The target is elongation factor 1-beta from the TACK group, or possibly one domain of it: MGAILVVYKVFPEDIVEDFEPLKAKIKAILPQASAIEGWGTEDVAFGLKALLVQIRFPEDKMGVVEEFEQALAKIQGVSQAEAFNIRRTSRD

The starting binder was a nanobody of 116 residues: QLQLVESGGGLVQAGGSMRLSCAASGSGRILVSGWHRQAPGKQRELVAAIGKDSTKYDDSVKGRFTISRDNTKNTVYLQMNSLKVEDTAVYYCARLALDGGLSHYWGQGTQVTVSS

In silico complex, binder last:
């Protein structure tokens, strides 16, 4: 069973020094059969950082990607989120 | 599209105070506003930033400088107290805004000169 790997760049609404609360909110909206594969940060400006997250989605449930993206955009404290690296992989 | 206008710079004696203002006009959702400074021969550095519910200060100015905002005038202020000769620089107002995407906007800069 293959997977869809997506990297999201999540822009907070404010300067965030501790991303653990936002990470917890993202974990809470993760669809079934999906997994977070990693986190990162990227400097944007003025001490504001974006949160990067890579998520593995099941290939045979395409609705889960859209469901997650809609929920991600509604998280309190997120100003914008975008997917910018989408690829498919085979399961080993 | 934002345009930024700085005012309030000039000459001040060490130990004195000065207030910089940065008025913005135009459209866009502002995420963070701030002040940078650039002294002769140095790189531009962040001085202070203000977001929705947060502020951030460079260690060299903590306790002496205060950033604030008046949303009704779309204006950001930098109150500078206990000024030192080392604070001499061109001060730039800057904002990070969402206007279809993330954009940086900068003012022209205002000179602050602190004399001993």

The site comprised target strand residues F11, P12, V44, A45, L48, S79, Q80 and E82, and loop residues E13, D14, I15, E17, F46 and G47. Numbering runs sequentially along each chain, without an antibody scheme. Every structure was predicted, and each outcome came from comparing modelled interfaces, not from measurement.

## Round 1: L31R

The edit put arginine in place of binder L31 in CDR1. The starting design had no reliable placement on the target, so the leucine's contacts were unknown. The variant was predicted to bind more weakly. It too was unplaced, leaving the cause unclear.

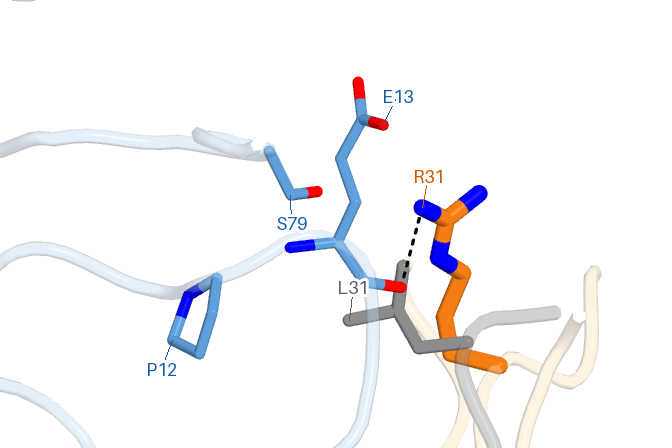
L31R, with the old side chain in gray, the new one in orange, and target P12, E13 and S79 in blue. Each close-up shows one of several predicted models, with close polar atoms joined by dashes; the text follows the consensus of the predictions, so the two can differ.

## Round 2: S54Y

Binder S54 in CDR2, also without known contacts, became tyrosine. The modelled interface deteriorated, and no dependable structure emerged to explain why.

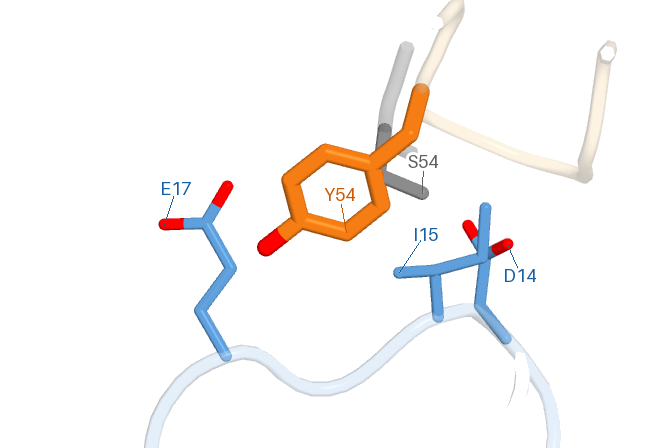
S54Y with target D14, I15 and E17.

## Round 3: I30T

Polar threonine replaced binder I30 in CDR1, whose partners were undefined. Predicted binding was about the same and the placement stayed uncertain, so the start remained the running best.

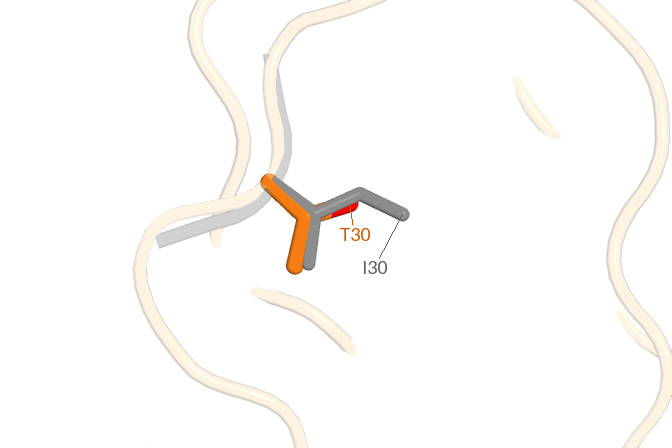
I30T, with no target residue near enough to draw.

## Round 4: G51H, D53P, S54W and L102I

Three CDR2 edits came with one in CDR3, all at binder positions without established contacts. The combination was predicted to bind more weakly. With the nanobody still unplaced, no single edit could be blamed.

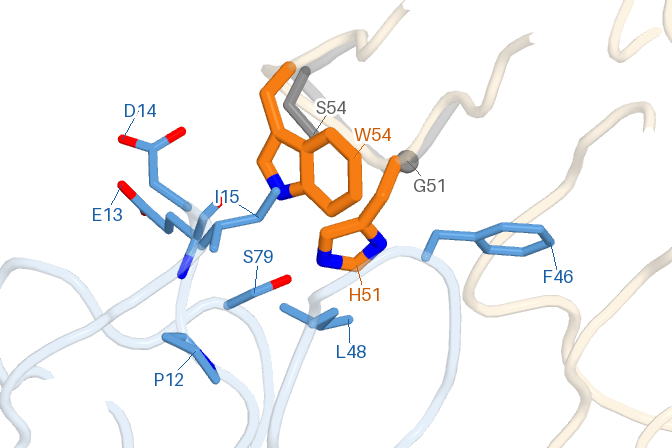
S54W and G51H, with the old binder overlaid on the new pose, near target P12, E13, D14, I15, F46, L48 and S79.

## Round 5: S103Y

Binder S103 in CDR3, with no assignable partner, became tyrosine. The modelled interface was essentially unchanged. The binding orientation remained unresolved, and the edit was dropped.

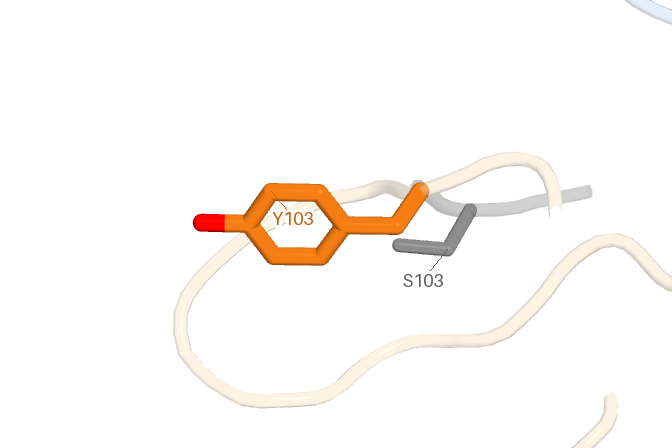
S103Y, with no target residue close enough to show.

## Round 6: H104K

Lysine replaced binder H104 in CDR3, whose contacts were likewise unknown. The modelled interface improved, and this design became the running best. The nanobody now had a credible placement, with K104 against target A45 and F46. Lysine's flexible hydrocarbon stem may have suited these nonpolar residues better than the histidine ring.

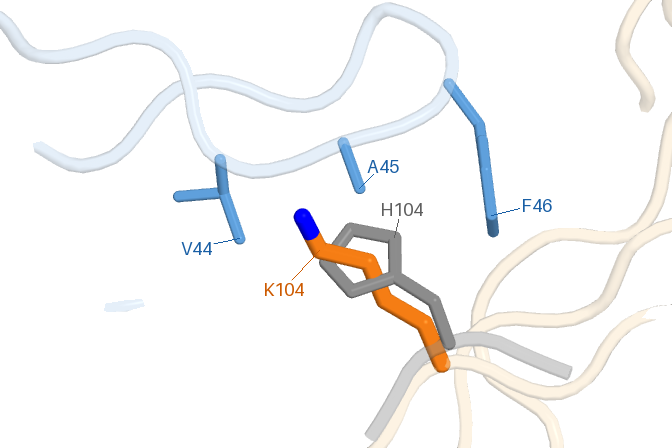
H104K with target V44, A45 and F46.

## Round 7: L31W

Binder L31, which now rested against target S79, became tryptophan. The design was predicted to bind more tightly, and the edit was kept.

W31 lay against target F11, P12, V44 and L48 and hydrogen-bonded to the P12 backbone. The indole probably suited this patch because it offers both a broad nonpolar face and an NH donor. Binder R29 traded a salt bridge with target E13 for hydrogen bonds to S79, while binder K52 met target E13. Binder L96 and K104 lost contact with target L48 and F46, respectively.

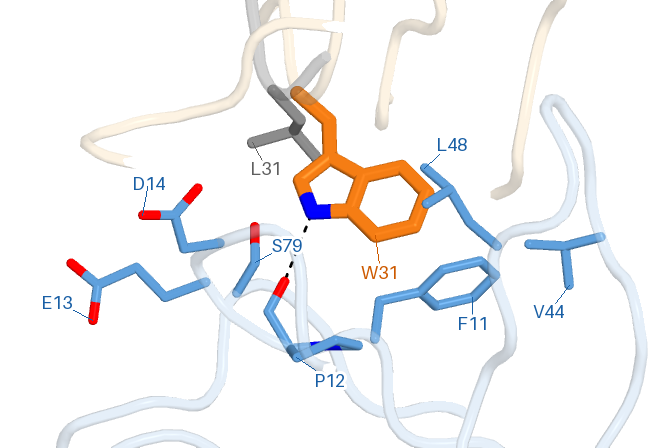
L31W with target F11, P12, V44, L48 and S79.

## Round 8: S54R

Arginine replaced binder S54, which hydrogen-bonded to target D14 through both backbone and side chain. Predicted binding held level, so the running best kept serine. R54 retained the backbone bond and lay along target D14 and I15, perhaps just offsetting the lost hydroxyl bond.

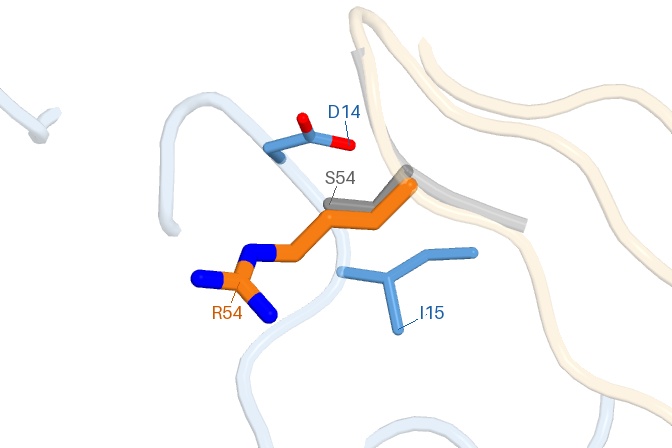
S54R with target D14 and I15.

## Round 9: W31M

Binder W31, which covered target F11, P12, V44 and L48, became methionine. The modelled interface deteriorated sharply.

M31 only grazed target P12, L48 and S79, and the bond to the P12 backbone was gone. Binder R29 also lost its bonds to target S79, and new contacts elsewhere with target F46 and L48 did not compensate. Hydrophobicity alone apparently could not replace the indole's shape and donor.

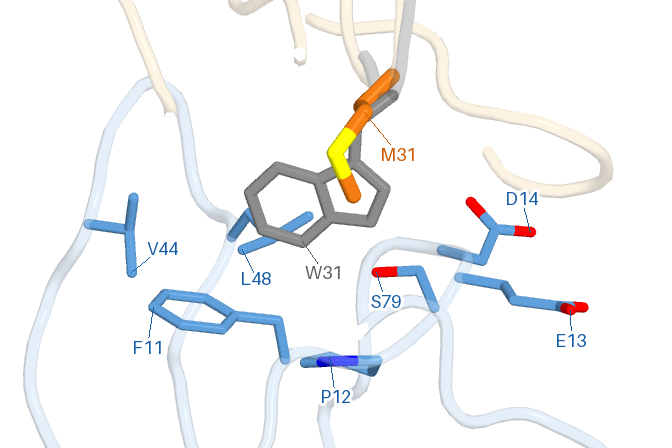
W31M with target F11, P12, V44, L48 and S79.

## Round 10: S54R, D99G, S103R and K104S

One CDR2 edit accompanied three in CDR3. Binder S54 had hydrogen-bonded to target D14, and binder D99 had brushed target Q80. Binder S103 had no consistent partner, and K104 only skimmed target V44 and A45. The variant was predicted to bind more tightly, and all four edits entered the running best.

R54 kept the backbone bond to target D14, lay against D14 and I15, and hydrogen-bonded to the I15 backbone. The backbone of binder G99 bonded to target Q80, and binder W106 reached target F46. Neither R103 nor S104 made a lasting contact. Glycine may have let CDR3 approach while removing a negative charge near an acidic site. No edit could take sole credit, however, and S54R alone had been neutral.

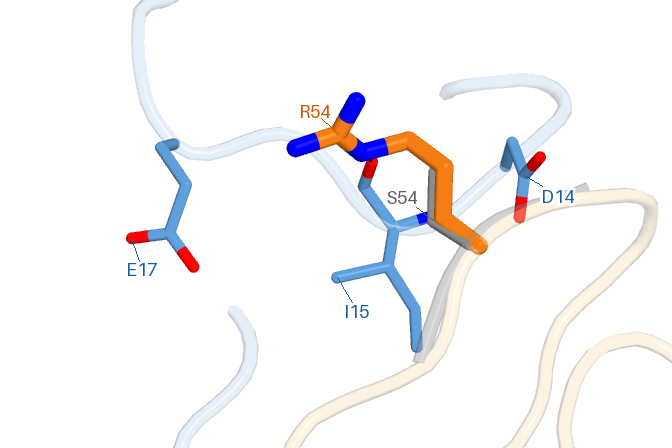
S54R with target D14, I15 and E17.

## Round 11: W31L

Binder W31, still seated on target F11, P12, V44 and L48, reverted to leucine. The design was predicted to bind far more weakly and could no longer be placed reliably. This suggested that the tryptophan anchored the interface even with the previous round's edits present.

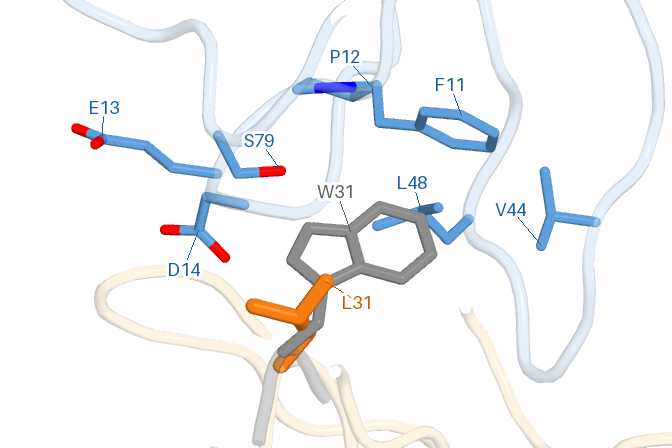
W31L with target F11, P12, V44, L48 and S79.

## Round 12: L96M

Methionine replaced binder L96, a CDR3 residue touching target A45 and F46. The modelled interface deteriorated. M96 kept both partners and binder A49 gained target F46, but binder W31 lost target L48. Target I15 also lost its contact with binder V32 and its hydrogen bond from binder R54. Branched leucine may have held the neighbouring contacts in better register.

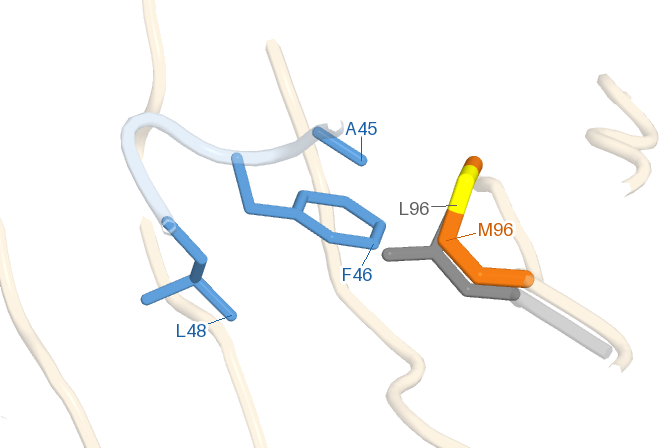
L96M with target A45, F46 and L48.

## Round 13: W31L, D53E, R54S and G99N

These edits spanned all three CDRs. Binder W31 had covered the patch around target P12, binder D53 and R54 had made backbone bonds to target D14, and binder G99 had made one to target Q80. Together the edits made the modelled interface deteriorate greatly.

L31 touched only target S79, and N99 had no stable contact, although E53 and S54 still bonded to target D14. Binder R29 swung from target S79 back to E13. Losing tryptophan probably explained much of the decline, since W31L alone had also cost heavily.

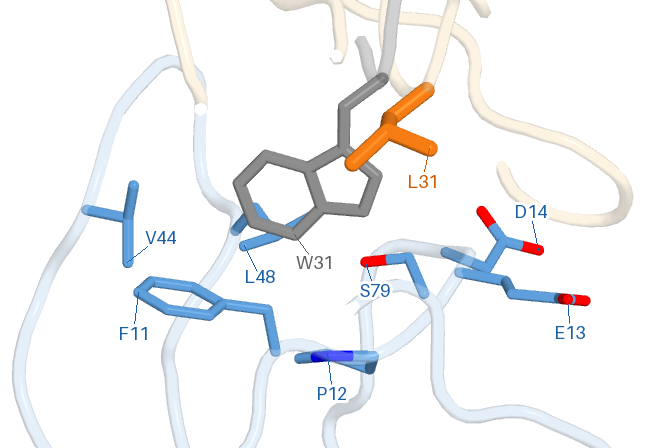
W31L with target F11, P12, E13, D14, V44, L48 and S79.

## Round 14: A49D

Binder A49 in CDR2, in glancing contact with target I15 and F46, became aspartate. This variant was predicted to bind much more weakly, and it lost its defined placement. A likely reason was the cost of stripping water from a carboxylate beside two hydrophobic side chains.

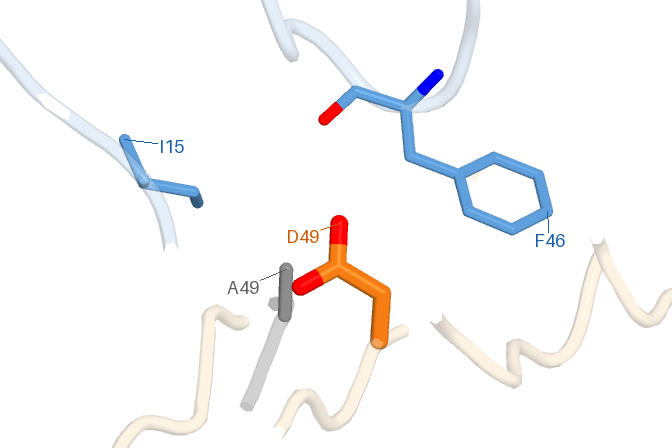
A49D with target I15 and F46.

## Round 15: R54Y, A94V, L98M and L102Y

Before these edits, binder R54 lay on target D14 and I15. In CDR3, A94 touched target F46, L98 touched target F11 and Q80, and L102 touched target F11 and V44. The modelled interface deteriorated severely.

The new CDR3 residues kept the same partners, while Y54 lay on target I15 and hydrogen-bonded to E17. Despite some gains elsewhere, binder R29 and K56 lost bonds to the target backbone at S79 and G47, and binder K52 no longer rested on target E13. Added bulk may have shifted the binder, but the individual effects could not be separated.

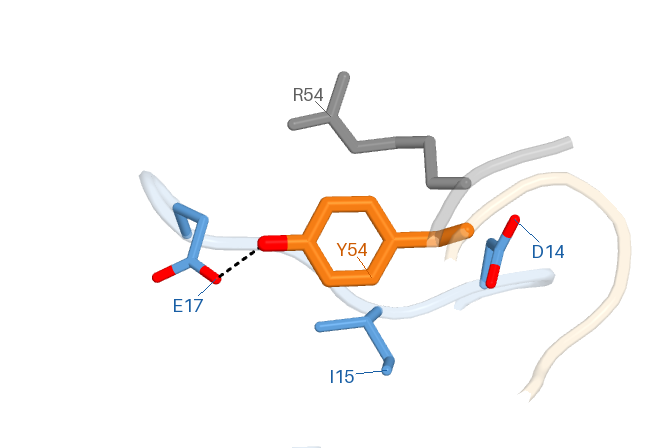
R54Y with target D14, I15 and E17.

## Round 16: D53K

Lysine replaced binder D53 in CDR2, which made a backbone bond to target D14 while holding a like charge near it. Predicted binding hardly moved, and the edit was not kept. K53 removed the like-charge pairing and preserved the bond, suggesting that the backbone mattered more here than the charge.

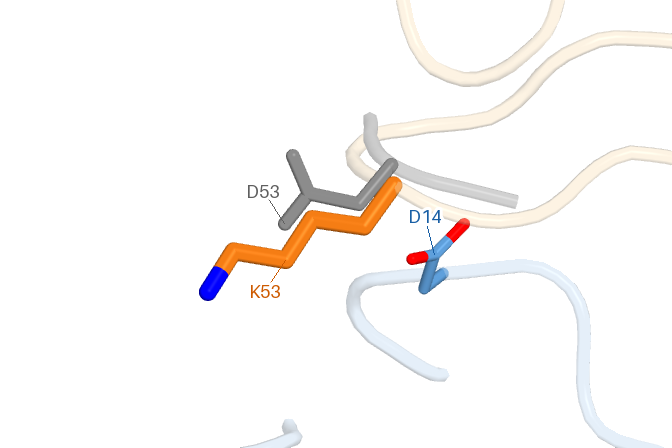
D53K with target D14.

## Round 17: G101K

Binder G101 in CDR3, at the fringe of target Q80 and E82, became lysine. The modelled interface was about the same, and the running best stood. Binder K56 gained contact with target I15, and the binder G100 backbone bonded to target Q80. K101 itself found no regular partner and probably faced solvent.

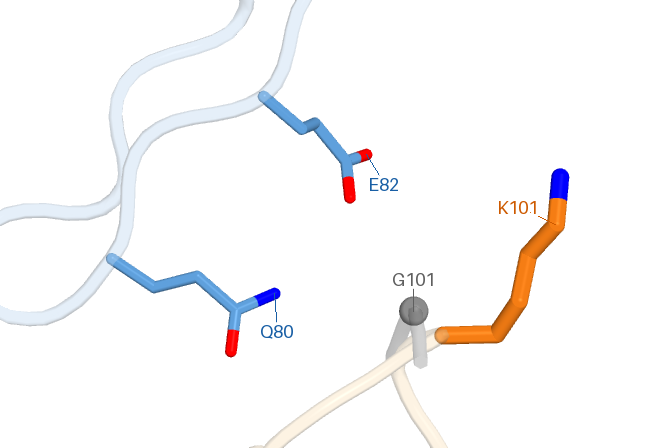
G101K with target Q80 and E82.

## What the target wants

The best design came from round 10 and differed from the start by L31W, S54R, D99G, S103R and H104S. It was predicted to bind far more tightly than the start, although its interface was modelled with only moderate confidence.

Its sequence was: QLQLVESGGGLVQAGGSMRLSCAASGSGRIWVSGWHRQAPGKQRELVAAIGKDRTKYDDSVKGRFTISRDNTKNTVYLQMNSLKVEDTAVYYCARLALGGGLRSYWGQGTQVTVSS

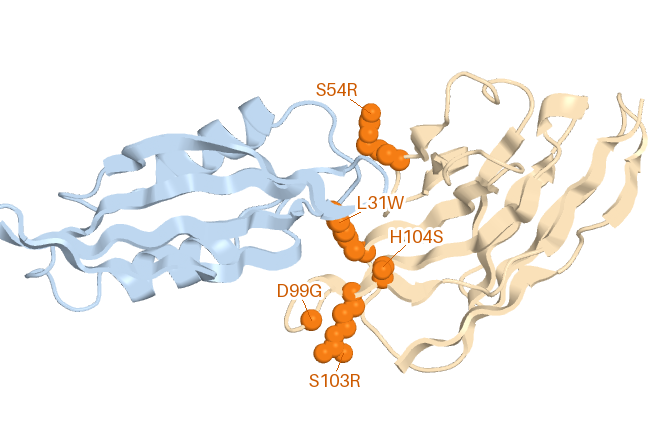
The final complex, with the target in pale blue, the binder in pale orange, and side chains that differ from the start as orange spheres.

Above all, the predictions favored tryptophan at binder position 31, covering target F11, P12, V44 and L48 and bonding to the P12 backbone. Target F46 was surrounded by a largely nonpolar set of binder residues: V32, H36, L46, A94, L96 and W106. Binder L98 and L102 added hydrophobic contact with target F11.

Polar contacts completed the interface. Binder R29 bonded to target S79 and Q80, binder K52 formed a salt bridge with target E13, and binder K56 bonded to the target G47 backbone. The binder backbone held target D14 from positions 52 to 54 and target Q80 from position 99. Arginine at 54 and glycine at 99 were favored as part of a combination, whereas adding positive charge singly at 53, 54 or 101 brought no predicted gain.

The predictions argued against leucine or methionine at binder position 31, aspartate at 49, methionine at 96, and the combined edits tried at 54, 94, 98 and 102. They favored a large aromatic anchor and closely fitting nonpolar side chains around target F46, with hydrogen bonds along the rim.